Biochemist: The target is bacterial 3-dehydroquinate dehydratase: MADIAVIHGPNLNMLGKREPEIYGAMEFDQLNEAIRRMGEQLGHNVQIFQSNHEGAIVDYIQGLSGKSNAIVINPGAFTHTSIAIRDALLAVGIPVIEVHMSNIHKREKFRTKSYICDIALGSIIGFGAQSYLLALAALSGVLGGQKQ

The starting antibody Fv, numbered sequentially along each chain, is: VH: DVQLQESGPSLVKPSQTLSLTCSVTGDSITNDLWSWIRKFPGNRLEYMGYVLSDRFIVYNPSLKSRISITRDTSKNQYYLDLNSVTTEDTATYYCANNLFDYWGQGTLVTVSA VL: DIVLTQSPATLSVTPGNSVSLSCRASQSVVFLLHWYQQKSHESPRLLIKYAKESLSGIPSRFSGSGSGTDFTLSINSVETEDFGMYFCQQLLTLTPTFGGGTKLEIK

Modelled complex:
Amino acid sequence: MADIAVIHGPNLNMLGKREPEIYGAMEFDQLNEAIRRMGEQLGHNVQIFQSNHEGAIVDYIQGLSGKSNAIVINPGAFTHTSIAIRDALLAVGIPVIEVHMSNIHKREKFRTKSYICDIALGSIIGFGAQSYLLALAALSGVLGGQKQ
Amino acid sequence: DVQLQESGPSLVKPSQTLSLTCSVTGDSITNDLWSWIRKFPGNRLEYMGYVLSDRFIVYNPSLKSRISITRDTSKNQYYLDLNSVTTEDTATYYCANNLFDYWGQGTLVTVSA
Amino acid sequence: DIVLTQSPATLSVTPGNSVSLSCRASQSVVFLLHWYQQKSHESPRLLIKYAKESLSGIPSRFSGSGSGTDFTLSINSVETEDFGMYFCQQLLTLTPTFGGGTKLEIK
Repeated sequence: MADIAVIHGPNLNMLGKREPEIYGAMEFDQLNEAIRRMGEQLGHNVQIFQSNHEGAIVDYIQGLSGKSNAIVINPGAFTHTSIAIRDALLAVGIPVIEVHMSNIHKREKFRTKSYICDIALGSIIGFGAQSYLLALAALSGVLGGQKQ
Repeated sequence: DVQLQESGPSLVKPSQTLSLTCSVTGDSITNDLWSWIRKFPGNRLEYMGYVLSDRFIVYNPSLKSRISITRDTSKNQYYLDLNSVTTEDTATYYCANNLFDYWGQGTLVTVSA
Repeated sequence: DIVLTQSPATLSVTPGNSVSLSCRASQSVVFLLHWYQQKSHESPRLLIKYAKESLSGIPSRFSGSGSGTDFTLSINSVETEDFGMYFCQQLLTLTPTFGGGTKLEIK
């Protein structure tokens, strides 16, 4: 059993309310319910945090030290700009998987740079809600909680 | 656009290993999760397993003692090996990507003496 | 294991009429349910993803609804090309499972 923090960056709380052509019609609460259900199936304790504020995400990450065994993070737009989030992740030293629901490499050219990808264990990009679920499954293998 | 094509034998004898290849064009296999699915006579579909990376492969528990999924990134192919087959493994075998919006055409494999 | 029960097993319909196909899950799958069409000699075709999301290239007469354990695929004004098998699939578990299918046939 592992304690896993799932972090959603800016605007993820608006799922189901805008841009259905990019993110589909799924609502944020449905996404989080699916994440919790996958965590339960894997035998993990999942905490979920969302913020539009860079500093709040930094503070939350810092608070995970000694409490969480792994982080799944969708930094949203901060993927491409936030050295602060990158540095917070490095400081706590907790294993990290970066996720994105859309394929950021098929969007605007500025969305191909990630400040997280080189410090993460890996990235899962472009699988919608499944990006988060696959990340939780990957962590089971890494953390020794793997089933089969 | 992405295209998947299954290839391999159409007839395999009981107790042998069934080996199939999925050839992927239009994308690198390193950029997606790749699945094997089979359809039995009588229209039952079974998800067999998938590969995300060389170190992250998941198998259906009912098959885990007999199944192996591997990939070759230089050939842009991934593979299914199913050991110790019986007539109950007769099915049409499909490869597909993670979102299931790209499927191969399917290949019928008959297990018969 | 999450079992998906599709009903009816066979549905006979006159073209032009509307139909609904049912998929019921033994446990909640939240919204992680896909619908597929498969015609003879073809691969499955994804119709609806995540219970209700439309896909480019799929006729608008196909729609999905439901959440949790009860899901419906609706086909408004069935056309002759719609006859074939329809499957649901849940994606909440590590190895997704499929329903047994509904055969849509001409009445």

Structural biologist: Every structure and every verdict on binding here comes from computation, not measurement.

Biochemist: What happens with VH Y50F and VL L92Y?

Structural biologist: They are predicted to be very harmful. In the parent, VH Y50 rests against target L134, and VL L92 against target R37. The variant cannot be placed reliably, so its contacts offer no explanation.

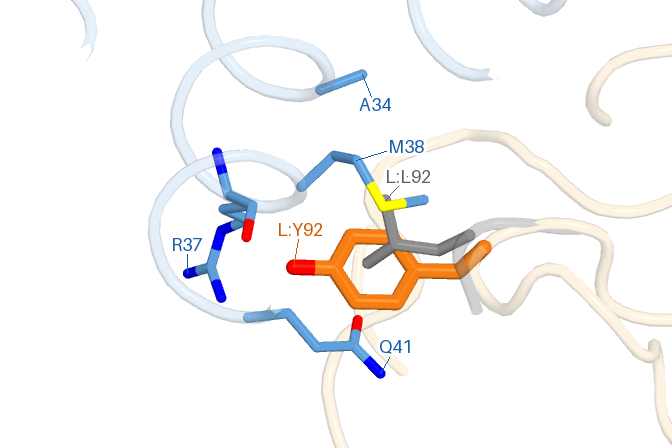
VL L92Y, old side chain gray and new orange, with target A34, R37, M38 and Q41 in blue. The close-ups each come from a single predicted structure, whose polar contacts are dashed; a bond that most other predictions lack is treated as absent in the text.

Biochemist: What about VL V30D and F31I, in CDR-L1?

Structural biologist: This pair is also predicted to be very harmful. VL V30 originally meets target Q30 and E33, while VL F31 covers target M26, Q30 and A129. No dependable pose emerges, though aspartate might be repelled by target E33.

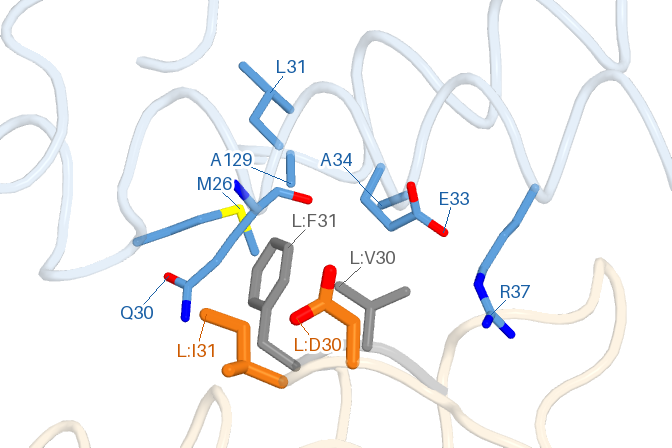
VL V30D and F31I with target M26, Q30, E33 and A129.

Biochemist: And VL S28Q with V30R?

Structural biologist: Strongly harmful, by prediction. The parent's VL S28 hydrogen-bonds through its backbone to target R37. The new placement is uncertain, but arginine may be too long or polar for the valine's spot.

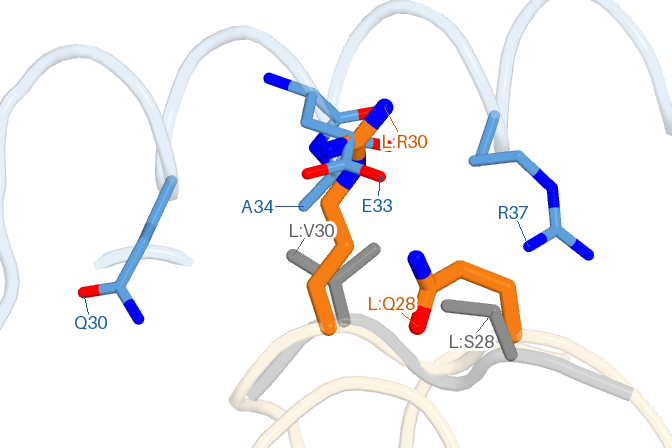
VL S28Q and V30R, overlaid on the parent's pose, with target Q30, E33 and R37.

Biochemist: How do VH R55D and VL E53D fare?

Structural biologist: They are predicted to be helpful, and this variant becomes the parent. VH position 55 has no lasting target contact either way. In CDR-L2, the shorter VL D53 still touches target G24 and hydrogen-bonds to the backbone of target A25. These unchanged contacts leave the gain unexplained.

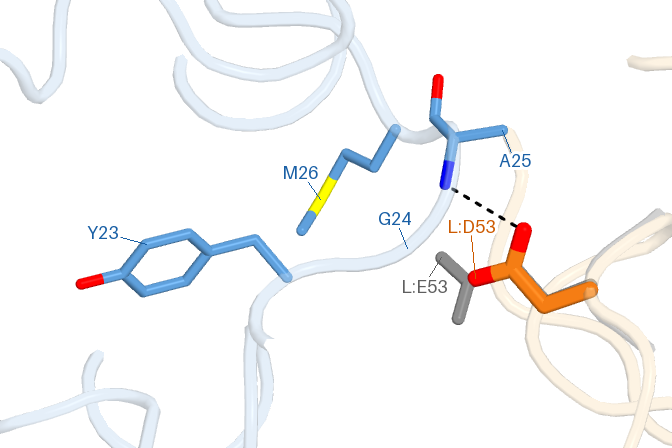
VL E53D beside target Y23, G24, A25 and M26.

Biochemist: What does VH Y50F do alongside VL F31Y?

Structural biologist: The combination is predicted to be harmful. VH F50 keeps target L134, but VL Y31 loses target A129, and VL Y50 loses its hydrogen bond to the backbone of target F127. The added hydroxyl may fit poorly near the alanine, though neither replacement is isolated.

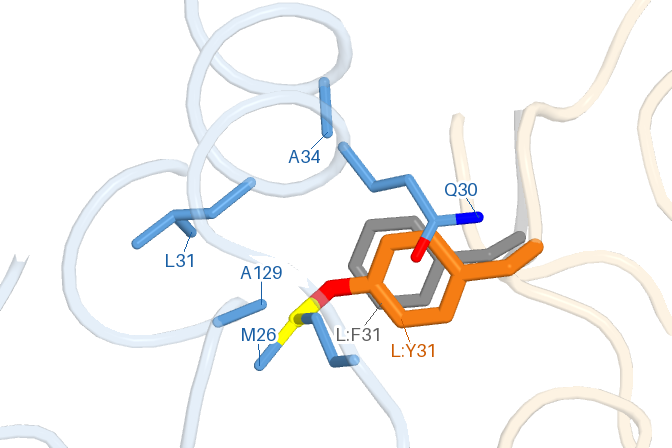
VL F31Y with target M26, Q30 and A129.

Biochemist: And VH N31S with VL L94I?

Structural biologist: That trial is predicted to be harmful. VH position 31 only grazes target F127 in both forms. VL position 94 trades faint contacts with target M38, Q41 and A137 for packing against L42, and VL L32 gains target A34 and L133. More contact evidently need not mean a better design.

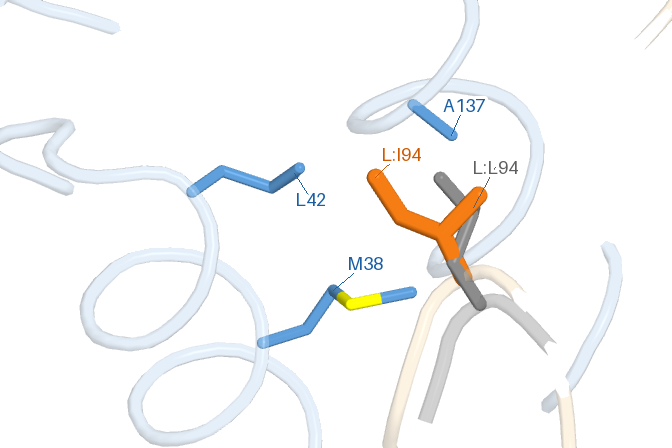
VL L94I with target M38, L42 and A137.

Biochemist: What comes of VL V30I with F31I?

Structural biologist: These are predicted to be helpful, and both pass into the parent. VL I30 keeps target Q30 and E33 and adds A34, while VL I31 keeps target M26 and Q30 but releases A129. VL L32 gains target A34, and VL Y50 swaps its bond to target F127 for packing against M26. Branched hydrocarbon side chains may seat the loop better on this helix. Since F31I also accompanied V30D, that earlier setback probably reflects the aspartate.

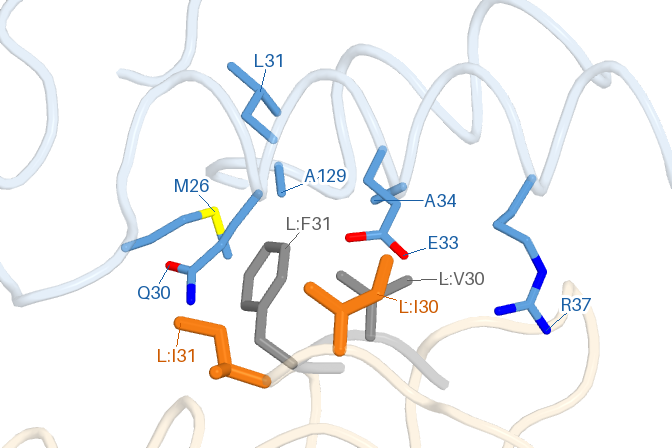
VL V30I and F31I with target M26, Q30, E33 and A34.

Biochemist: How about VH L33I and VL Y50Q?

Structural biologist: The prediction is that they are very harmful. In the parent, VH L33 lies against target F127 and L134, and VL Y50 against target M26. Both hydrophobic patches may be disturbed, but there is no trustworthy pose to inspect.

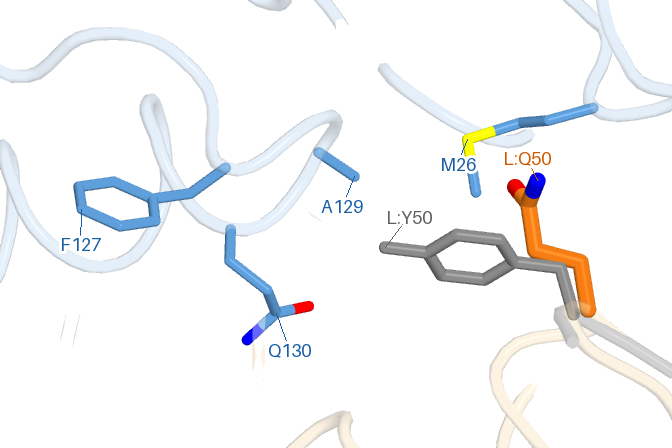
VL Y50Q, overlaid on the parent's pose, with target M26, F127, A129 and Q130.

Biochemist: And VL Y50A with L92I?

Structural biologist: They are predicted to be harmful. VL A50 no longer reaches target M26, and VL I92 holds target R37 but drops A34. VL L32 also leaves target A34, and VL L91 loses its backbone hydrogen bond to target Q130. Removing a ring and moving a branch point plausibly loosens the fit.

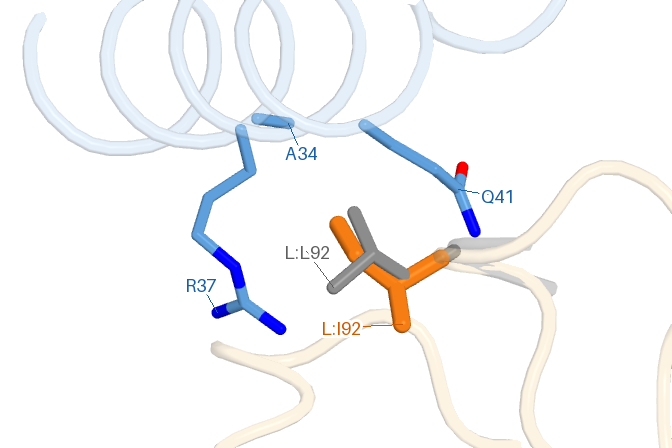
VL L92I with target A34, R37 and Q41.

Biochemist: What about VL L92G and L94T, in CDR-L3?

Structural biologist: Together they are predicted to be very harmful. Glycine gives up the leucine's packing against target A34 and R37, merely brushing M38 and Q41. VL T94 keeps target M38, exchanges A137 for L42, and bonds through its backbone to Q41. Although VH L99 gains target F127, VL Q27 loses its hydrogen bond to target R37, and VL L32 loses target A34. The new contacts apparently cannot offset those losses.

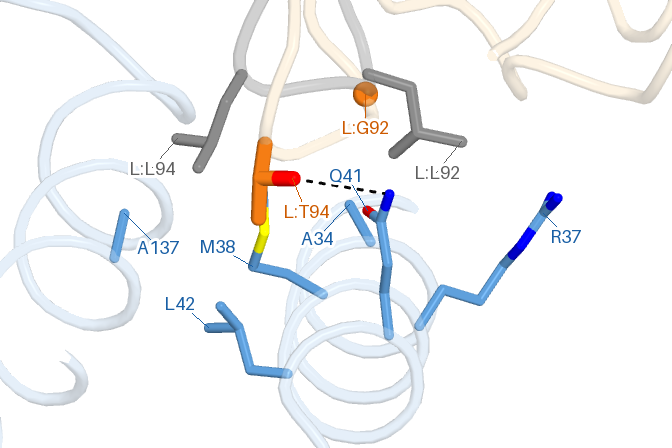
VL L92G and L94T with target A34, R37, M38, Q41 and L42.

Biochemist: What follows from VL S28Y and I30N?

Structural biologist: A very harmful effect is predicted. VL Y28 lies against target E33 and R37, and a hydrogen bond to E33 replaces the backbone bond to R37. VL N30 bonds to target Q30's backbone but abandons E33 and A34, and VL L32 loses target A34 too. Polar bonds seem a poor substitute for isoleucine's packing here.

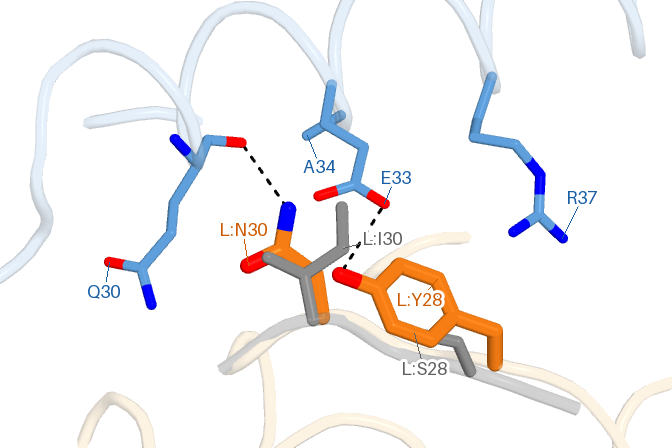
VL S28Y and I30N with target Q30, E33, A34 and R37.

Biochemist: And VL Y50Q paired with VH D27M?

Structural biologist: That is predicted to be harmful. Neither residue at VH position 27 engages the target steadily. VL Q50 only skims target residues Y23 to M26, and VL L32 loses target A34. Glutamine probably cannot match the ring's broad contact with methionine.

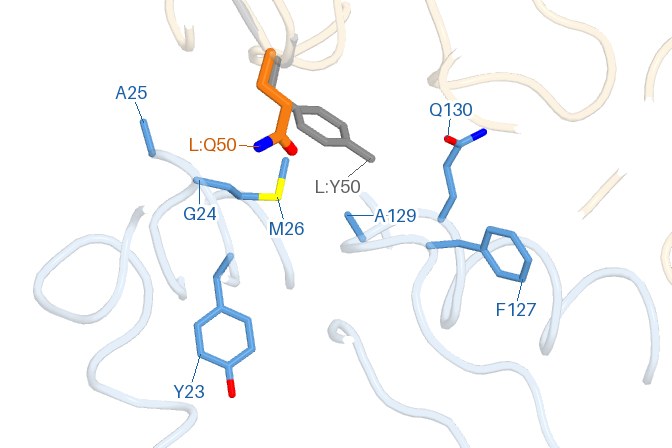
VL Y50Q with target Y23, G24, A25 and M26.

Biochemist: What if VH D32G accompanies the reversion VL I31F?

Structural biologist: The pair is predicted to be harmful. VH position 32 stays in marginal contact with target F127. VL F31 regains target A129, VL Y50 recovers its bond to target F127, and VH L99 gains target F127 and Q130. However, VL L32 leaves target A34 and VL Y50 leaves target M26. That packing may matter more, though the flexible glycine could also contribute.

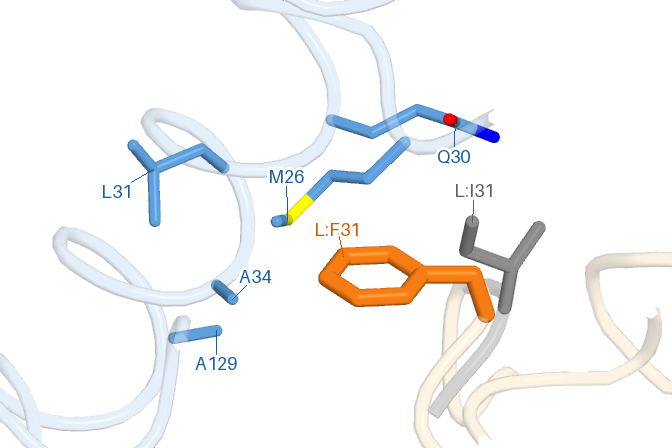
VL I31F with target M26, Q30, A34 and A129.

Biochemist: How do VH F56W and VL L91Y do?

Structural biologist: These replacements are predicted to be harmful. In CDR-H2, VH F56 spans target L134, A137 and A138, whereas tryptophan retains only A138. VL Y91 keeps the backbone bond to target Q130 and adds packing there. Tryptophan may be too bulky to lie along that helix, but its effect is not isolated.

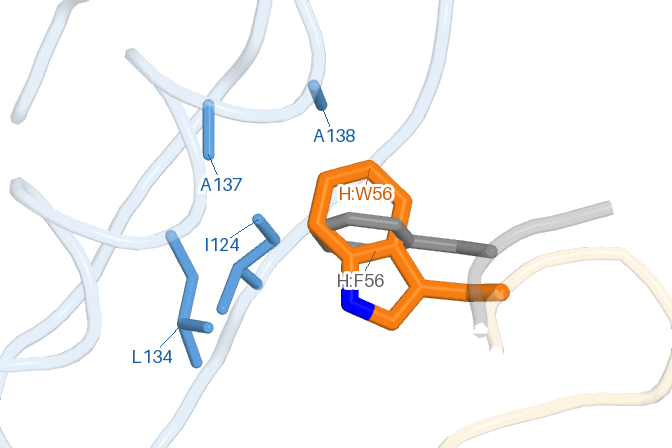
VH F56W with target I124, L134, A137 and A138.

Biochemist: Which design comes out best overall?

Structural biologist: The one carrying VH R55D and VL V30I, F31I and E53D, predicted to be far better than the start, with a confidently modelled interface: VH: DVQLQESGPSLVKPSQTLSLTCSVTGDSITNDLWSWIRKFPGNRLEYMGYVLSDDFIVYNPSLKSRISITRDTSKNQYYLDLNSVTTEDTATYYCANNLFDYWGQGTLVTVSA VL: DIVLTQSPATLSVTPGNSVSLSCRASQSVIILLHWYQQKSHESPRLLIKYAKDSLSGIPSRFSGSGSGTDFTLSINSVETEDFGMYFCQQLLTLTPTFGGGTKLEIK

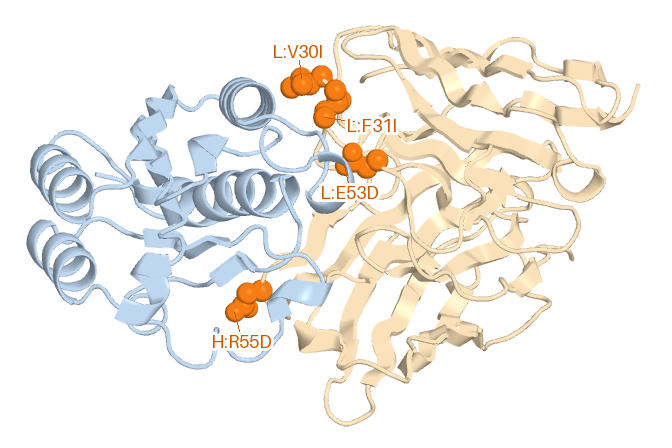
The whole final complex, target pale blue and binder pale orange, with side chains that differ from the start as orange spheres.

Biochemist: So what does this target want from a binder?

Structural biologist: The predictions favor closely fitted hydrophobic side chains, though paired replacements make individual preferences tentative. Isoleucines at VL 30 and 31 and leucines at VL 32, 92 and 94 cover the target from M26 to M38, with aromatic VL Y50 also against target M26. VH L33, Y50, L52 and F56 cover the patch around target F127 and L134. Hydrogen bonds link VL Q27 and S28 to target R37, VL D53 to target A25, and VL L91 to target Q130.

The predictions disfavor charged or polar residues at VL 30, removing the ring at VL 50, reshaping the leucines at VL 92 and 94, and enlarging VH F56.